# Reviewing an antibody Fv against an acyl carrier protein

The Fv covered a face of a Paracoccaceae acyl carrier protein where short helices, bearing several hydrophobic side chains, adjoin loops rich in aspartate.

Target sequence: MLSAESIAELFSSVLGLDCDPDDSFFDLGGDSLSAVTLMTRLSALAGQPLPVSLLLDCQSPAELAAYLRSAPQVAGV

Starting Fv: VH: EVKLEESGGGLVQPGGSMKLSCAASGFDFSRQIMDWVRQSPEKGLEWVAEIFPKLFVGAIHYAESVKGRFTVSRDDSKSSVYLQMNSLRAEDTGIYYCSGRPFRYWGQGTLVTVSA VL: QVVLTQSPGIMSASPGEKVTITCSASSSVHKMYWFQQKPGTSPKLWIYSTKKLASGVPARFRGSGSGTSYSLTISRMEAEDAATYYCQQRSPPTYTFGGGTKLEIK

Structure prediction before any mutation:
Amino acid sequence: MLSAESIAELFSSVLGLDCDPDDSFFDLGGDSLSAVTLMTRLSALAGQPLPVSLLLDCQSPAELAAYLRSAPQVAGV
Amino acid sequence: EVKLEESGGGLVQPGGSMKLSCAASGFDFSRQIMDWVRQSPEKGLEWVAEIFPKLFVGAIHYAESVKGRFTVSRDDSKSSVYLQMNSLRAEDTGIYYCSGRPFRYWGQGTLVTVSA
Amino acid sequence: QVVLTQSPGIMSASPGEKVTITCSASSSVHKMYWFQQKPGTSPKLWIYSTKKLASGVPARFRGSGSGTSYSLTISRMEAEDAATYYCQQRSPPTYTFGGGTKLEIK
């Protein structure tokens, strides 16, 4: 369910801007508060905890979608 | 009202050092990514450095032209960002702005002149 | 690092004329950003994410392009549009600006 397009909609909601799948969160003005809000909501949608620091490595919806497709679901909960 | 105010510029000899300050108000500085950008007649606008909030372990990056000579830092308790400039060269001459990401907030700039 | 070359360096336009300013990148970039600067003032974000107008920017402005070729277009020049325009690319962790285009009113 978590396509790059759906994550871009989440970016848009959190940042209040029209965001494309290849836009960097920080290039569009993401800050600490919006980063926490985004990653909290994304973690809930993905069904697994995602650290806020992931945004340093995967700054765009496309990069986050690719990460979620390739990352094994590590034993959590 | 967002306000950014740079200070500390002036005349300095090549090889010298100078520290710039930028005081911020009107927004929550501690959450904000801050940038230094400089401008000269010959080169136009040049991005210099970025510094991330504490949440991102204060990640810091520099333009290649200043790496190893300039150090950016921040003090959230004073809502301020700083630029320590060492081993200054004539090509470092310009107006130095601090700016809030995504480059929407800009100060008035402070002039740095590096001349013998 | 990505080098941005703006063309022309200086141009003039009469009121009502269509203006096109170009920005060429030395390698492919995803997005282009544009700034307007008038003398004695700091730059203002004008167009973000290639084609999206910043708040308060008149609808006569348009951004376009992809890959290595980007442009800023004014459909009908107004006197208030006289300024220097800079393109910017953002390839983390570094950002580069073009050399600027000075647009004058005839």

All structures and effects on binding described here were computed from a predicted interface, and none was measured. Numbering is sequential along each chain. Antibody residues carry VH or VL, and residues without a chain label belong to the target. Each round was compared with the parent sequence, the best design up to that point.

## Round 1

VH P102A with VL P93T was expected to enhance affinity. In CDR-H3, the proline had rested against L28 and G29, whereas alanine lay against D27. VH Q32 gained a hydrogen bond to D31 and VH R104 one to the L28 backbone, while VL Y95 lost its bond to D27. VL position 93 made no lasting contact either way. Removing a rigid proline may have let the loops settle differently. Both substitutions entered the parent sequence.

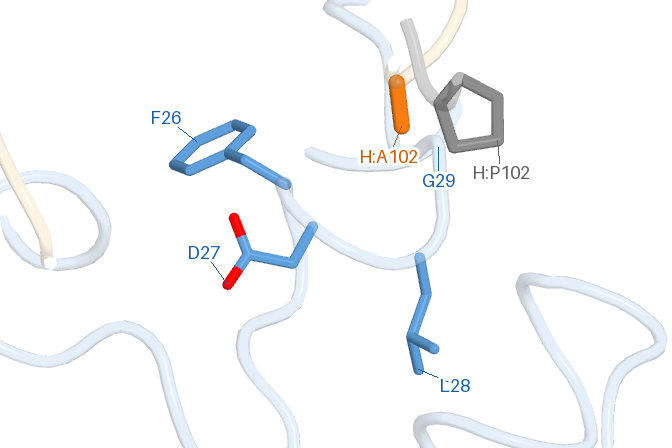
VH P102A near F26, D27, L28 and G29, with the old side chain gray, the new one orange and target residues blue. In every panel, a dashed line is a polar contact in that particular model; the discussion ignores those that don't recur across predictions.

## Round 2

Combining VH R31W and VH P53V gave what was expected to be a much weaker binder. The CDR-H1 tryptophan kept the backbone hydrogen bond with S32 but left D31, which also lost its bond to VH Q32. Valine, like proline, only grazed S32. A bulky aromatic ring may suit this polar spot poorly. The parent sequence stayed.

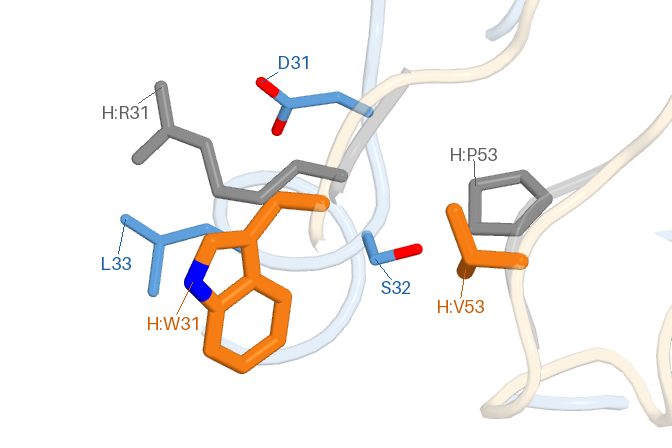
VH R31W and VH P53V beside D31, S32 and L33.

## Round 3

VL Y48G and VL P92N were expected to reduce affinity sharply. Glycine removed the framework tyrosine's packing on L28, and asparagine lost the proline's faint contact with Q59. The pose shifted, and the VH R104 bond to L28 and the VL K52 salt bridge to D20 disappeared. Losing a whole side chain may have unseated the Fv. Neither was kept.

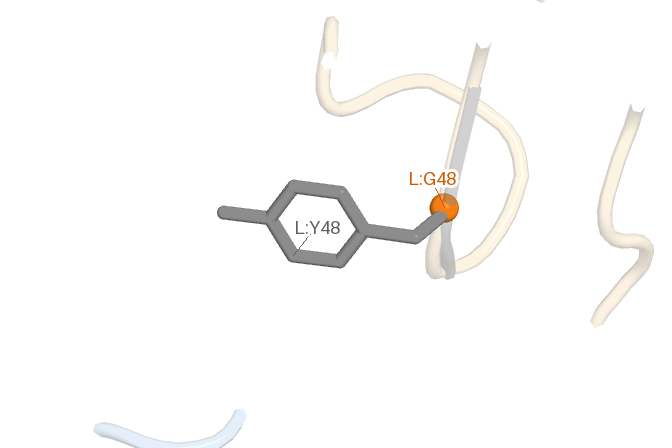
VL Y48G, with the old binder laid onto the new pose and no target residue close enough to draw.

## Round 4

With VH R31Q and VH G58Y, expected affinity was essentially unchanged. Glutamine still lay against D31, retained the backbone bond with S32 and added a hydrogen bond to the L33 backbone. VH position 58 had no persistent contact before or after. A positive charge at VH 31 therefore seemed dispensable. The parent sequence was retained.

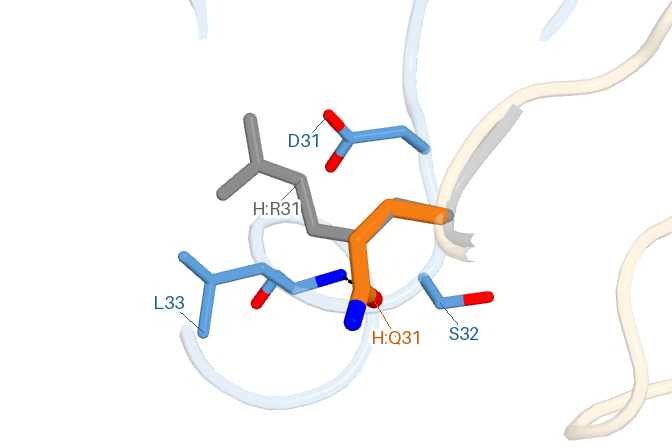
VH R31Q next to D31, S32 and L33.

## Round 5

The pair VH A102M and VL K31S was expected to bind more weakly. Methionine reached F26 as well as D27, but serine gave up the CDR-L1 lysine's salt bridges to D20, D22 and D23. VL S49 also lost its bond to D23. New hydrogen bonds around D27 and G29 apparently did not make up for leaving the acidic loop. The pair was dropped.

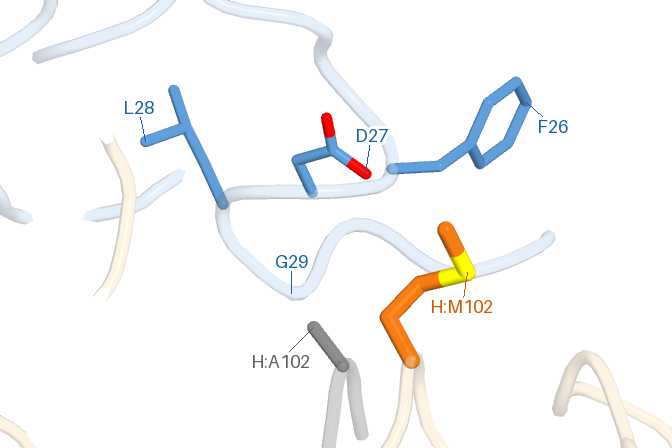
VH A102M among F26, D27, L28 and G29.

## Round 6

VH G58Y together with VL P92K was expected to make a stronger binder. Where the CDR-L3 proline had only brushed Q59, lysine packed against it, hydrogen-bonded to the D57 backbone and formed a salt bridge with E63. The tyrosine again made no lasting contact, so the long, positive lysine was the likelier contributor, though it was not tested alone. Both joined the parent sequence.

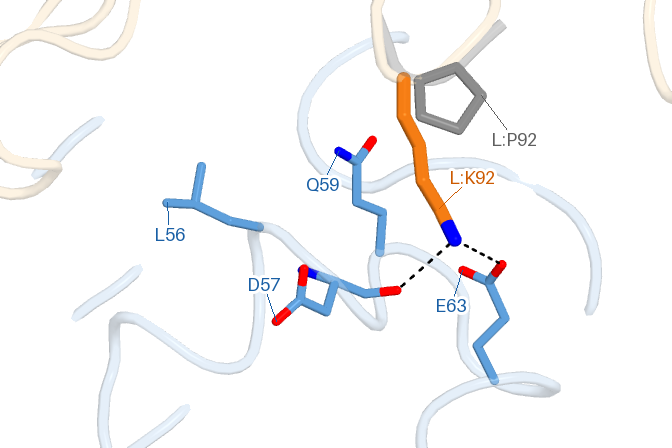
VL P92K with L56, D57, Q59 and E63.

## Round 7

VH P53L and VL K92G brought a large expected reduction in affinity. Glycine erased the lysine's contacts with D57, Q59 and E63. Leucine added packing on D31 and S32, but VH R31 lost a hydrogen bond to S32. The result was consistent with the lysine acting as an anchor, and neither change was adopted.

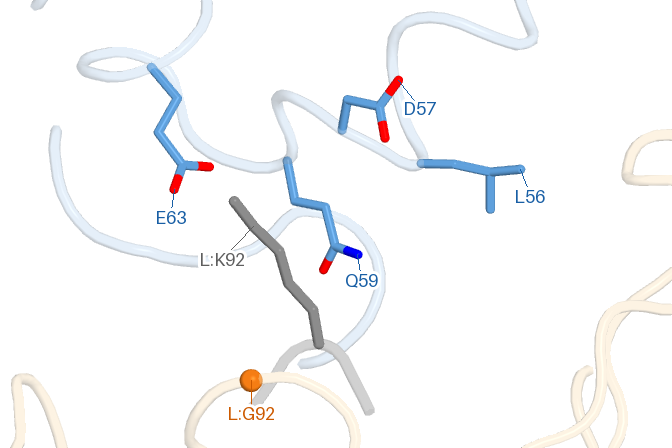
VL K92G near L56, D57, Q59 and E63.

## Round 8

Substituting VH S30L and VL R90L was expected to reduce affinity. VH position 30 remained at the fringe of S32. In CDR-L3, leucine still packed on D27 but could not replace the arginine's hydrogen bond to its backbone, and VL K92 came away from Q59. A hydrogen-bond donor seemed useful here. The parent sequence stood.

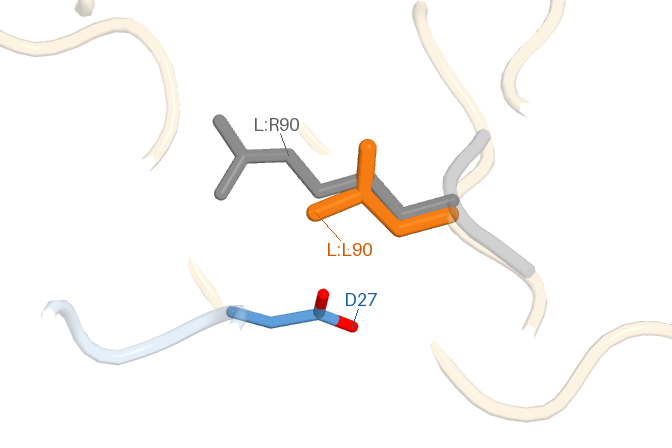
VL R90L beside D27.

## Round 9

For VL K31V with VL R90Y, the expectation was a far weaker binder. Valine lost the salt bridges to the aspartate loop, and tyrosine only skimmed D27, without the arginine's backbone bond. VL K92 also lost its contacts with D57 and Q59. Removing two positive charges from an acidic face was the probable cost. Both were discarded.

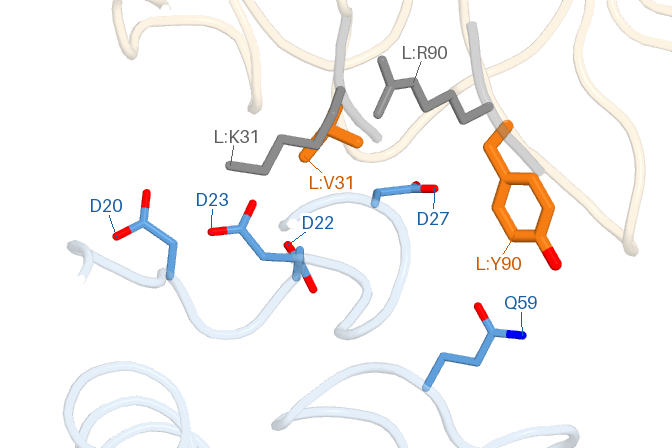
VL K31V and VL R90Y with D20, D22, D23, D27 and Q59.

## Round 10

VH P53F plus VL Y95N was expected to leave affinity about level. Phenylalanine added packing on F26, D31 and S32, while VH R31 loosened from S32 and VH F56 from A35. Asparagine gave up only a marginal contact with D27. Gains and losses may have cancelled, and the parent sequence was unchanged.

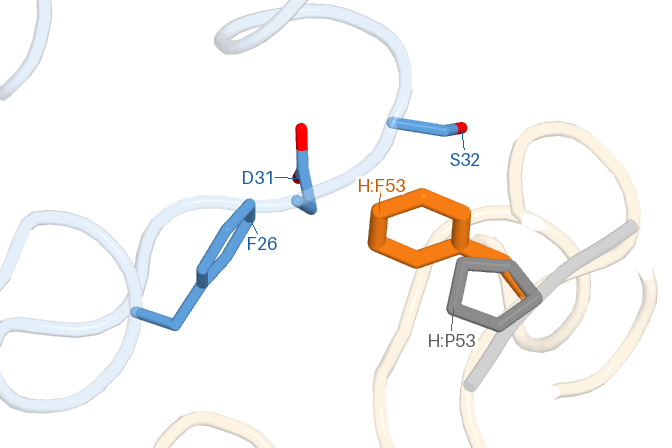
VH P53F against F26, D31 and S32.

## Round 11

After VH R104K and VL Y48V, the Fv was expected to bind about as well as before. Lysine lost the arginine's bond to the L28 backbone, and valine only grazed L28 where tyrosine had packed. Neither contact appeared essential, which cautioned against blaming round 3 on lost tyrosine packing alone. Neither substitution was carried forward.

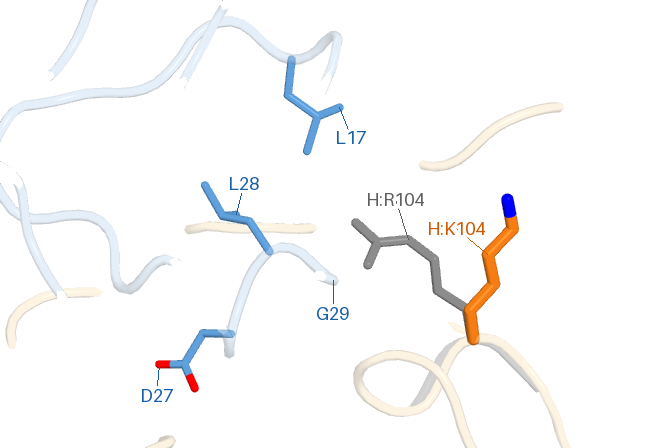
VH R104K near L17, D27, L28 and G29.

## Round 12

VL Y48L and VL S49V were expected to yield a weaker binder. Leucine did not maintain contact with L28, and valine could not supply the CDR-L2 serine's hydrogen bond to D23. Nearby, VL K52 lost its salt bridges to D20 and D23. Since round 11 tolerated reduced L28 packing, the broken polar network was the likelier cause. The pair was set aside.

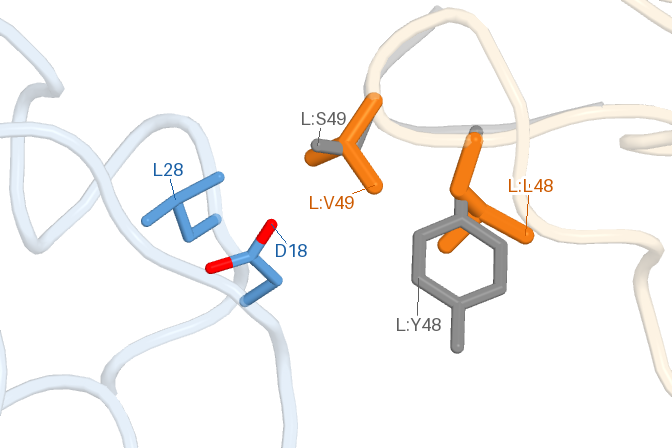
VL S49V and VL Y48L near D18 and L28, with the old binder laid onto the new pose.

## Round 13

Pairing VH R31W with VH L55V was expected to reduce affinity greatly. Tryptophan stayed on S32 but lost D31 and L33. In CDR-H2, the shorter valine reached only V52, whereas leucine had also covered S32 and V36. Tryptophan had now accompanied a large predicted loss with two different partners, although thinner hydrophobic packing may have contributed here. Neither was retained.

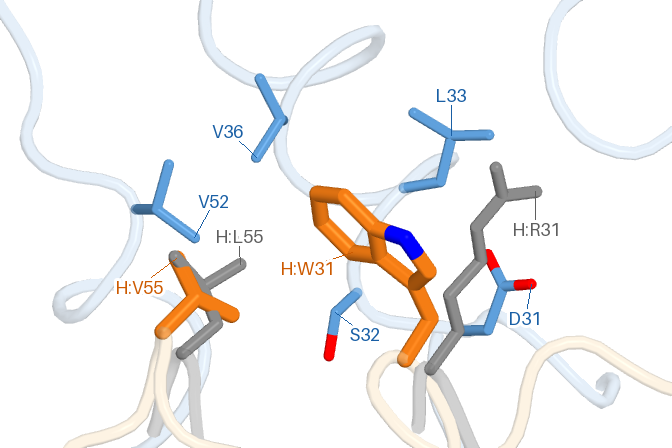
VH R31W and VH L55V with D31, S32, L33, V36 and V52.

## Round 14

VH Q32I with VH F56V lowered the expected affinity. Isoleucine could not hydrogen-bond to D31. Valine kept F26 and L56 and touched S32, but lost the ring's reach to A35 and V52, and VH L55 also slipped off V52. This hydrophobic patch seemed to need a large side chain. The parent sequence remained.

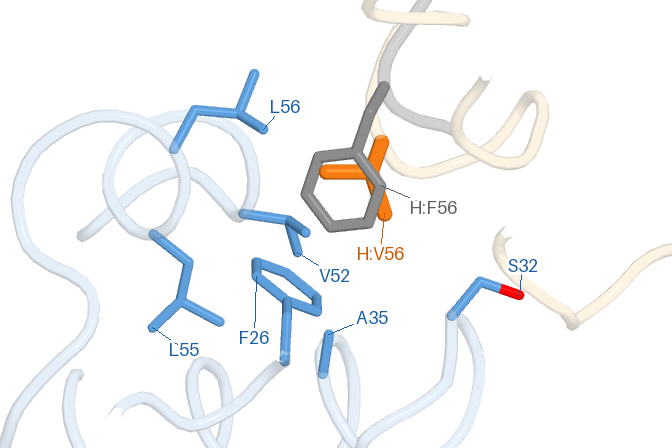
VH F56V among F26, S32, A35, V52, L55 and L56.

## Round 15

The variant carrying VH F52I and VL K52I was expected to be a markedly weaker binder. The VH isoleucine kept L56 but lost F26. The VL isoleucine forfeited salt bridges to D20 and D23 and a hydrogen bond to the D18 backbone. Aromatic packing and charge pairing suffered together, so their shares could not be separated. Both were rejected.

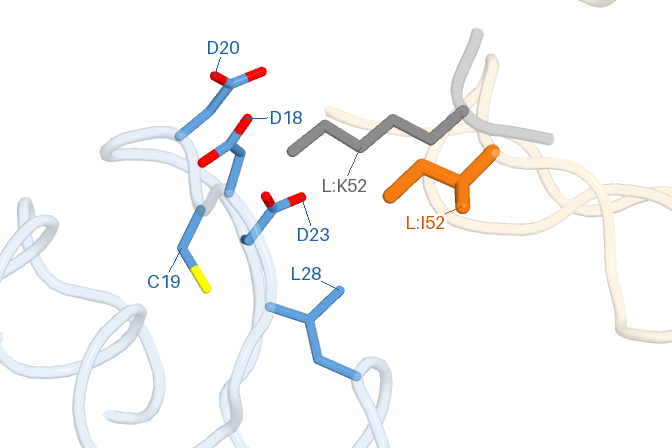
VL K52I near D18, C19, D20, D23 and L28.

## Round 16

VH Q32N and VL H30K produced no appreciable change in expected affinity. The shorter asparagine lost the bond to D31, suggesting that this bond mattered little and that round 14 owed more to the missing phenylalanine. Lysine, like histidine, stayed at the edge of D22 and formed no salt bridge. The parent sequence was kept.

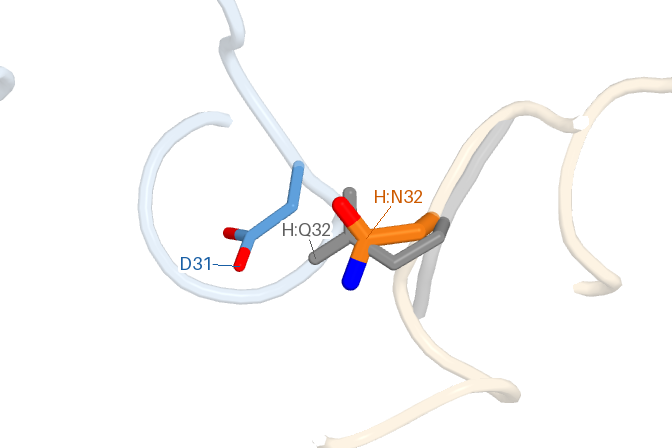
VH Q32N beside D31.

## Round 17

VH R31P combined with VH A102D was expected to reduce affinity. Proline preserved the packing on D31, S32 and L33, and one of the hydrogen bonds with S32. Aspartate, unlike alanine, placed a negative charge close to D27, and VL K31 lost packing on D23. Charge repulsion was a plausible explanation. Neither was adopted.

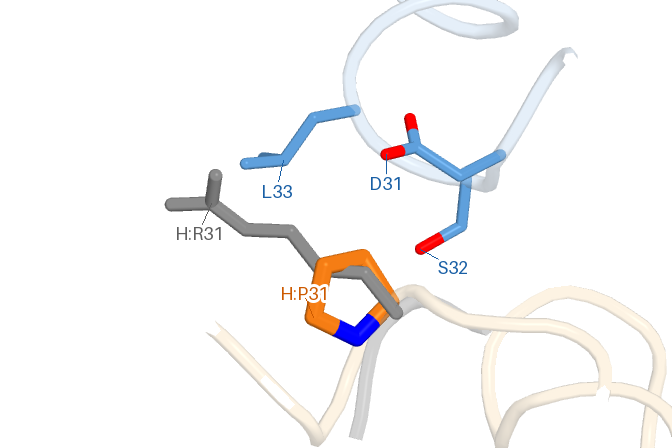
VH R31P next to D31, S32 and L33.

## The final design and what this target wants

The best design came from round 6 and carried VH G58Y, VH P102A, VL P92K and VL P93T. It was expected to be a much stronger binder than the starting Fv, and its interface was predicted with confidence.

Final Fv: VH: EVKLEESGGGLVQPGGSMKLSCAASGFDFSRQIMDWVRQSPEKGLEWVAEIFPKLFVYAIHYAESVKGRFTVSRDDSKSSVYLQMNSLRAEDTGIYYCSGRAFRYWGQGTLVTVSA VL: QVVLTQSPGIMSASPGEKVTITCSASSSVHKMYWFQQKPGTSPKLWIYSTKKLASGVPARFRGSGSGTSYSLTISRMEAEDAATYYCQQRSKTTYTFGGGTKLEIK

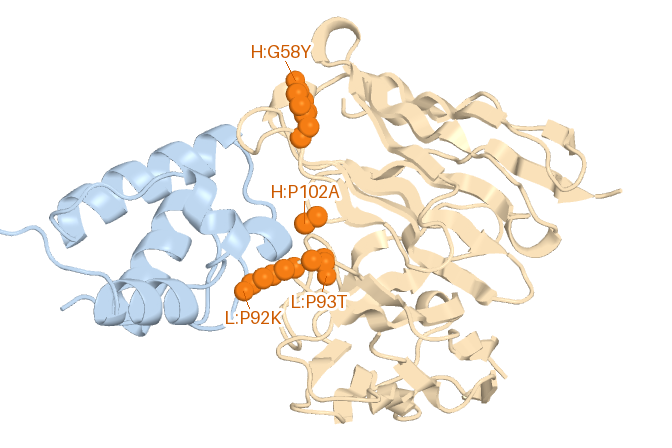
The whole final complex, with the target pale blue, the binder pale orange and side chains that differ from the start as orange spheres.

Substitutions were always paired, so preferences at single positions remain inferences. On the VL side, the predictions favored positive side chains that reached their partners: VL K31 and VL K52 at the D20, D22 and D23 loop, VL R90 at D27, and VL K92 at D57, Q59 and E63. The hydroxyl of VL S49 supported the contact with D23.

On the VH side, they favored large hydrophobic residues, with VH F52, VH L55 and VH F56 covering F26, A35, V36, V52 and L56. Arginine or glutamine suited VH 31, and small, neutral alanine suited VH 102. The hydrogen bonds from VH Q32 and VH R104 appeared optional.

The predictions argued against neutralizing the VL charges, shrinking the CDR-H2 hydrophobic side chains, and placing glycine at VL 48, tryptophan at VH 31 or an acidic residue beside D27.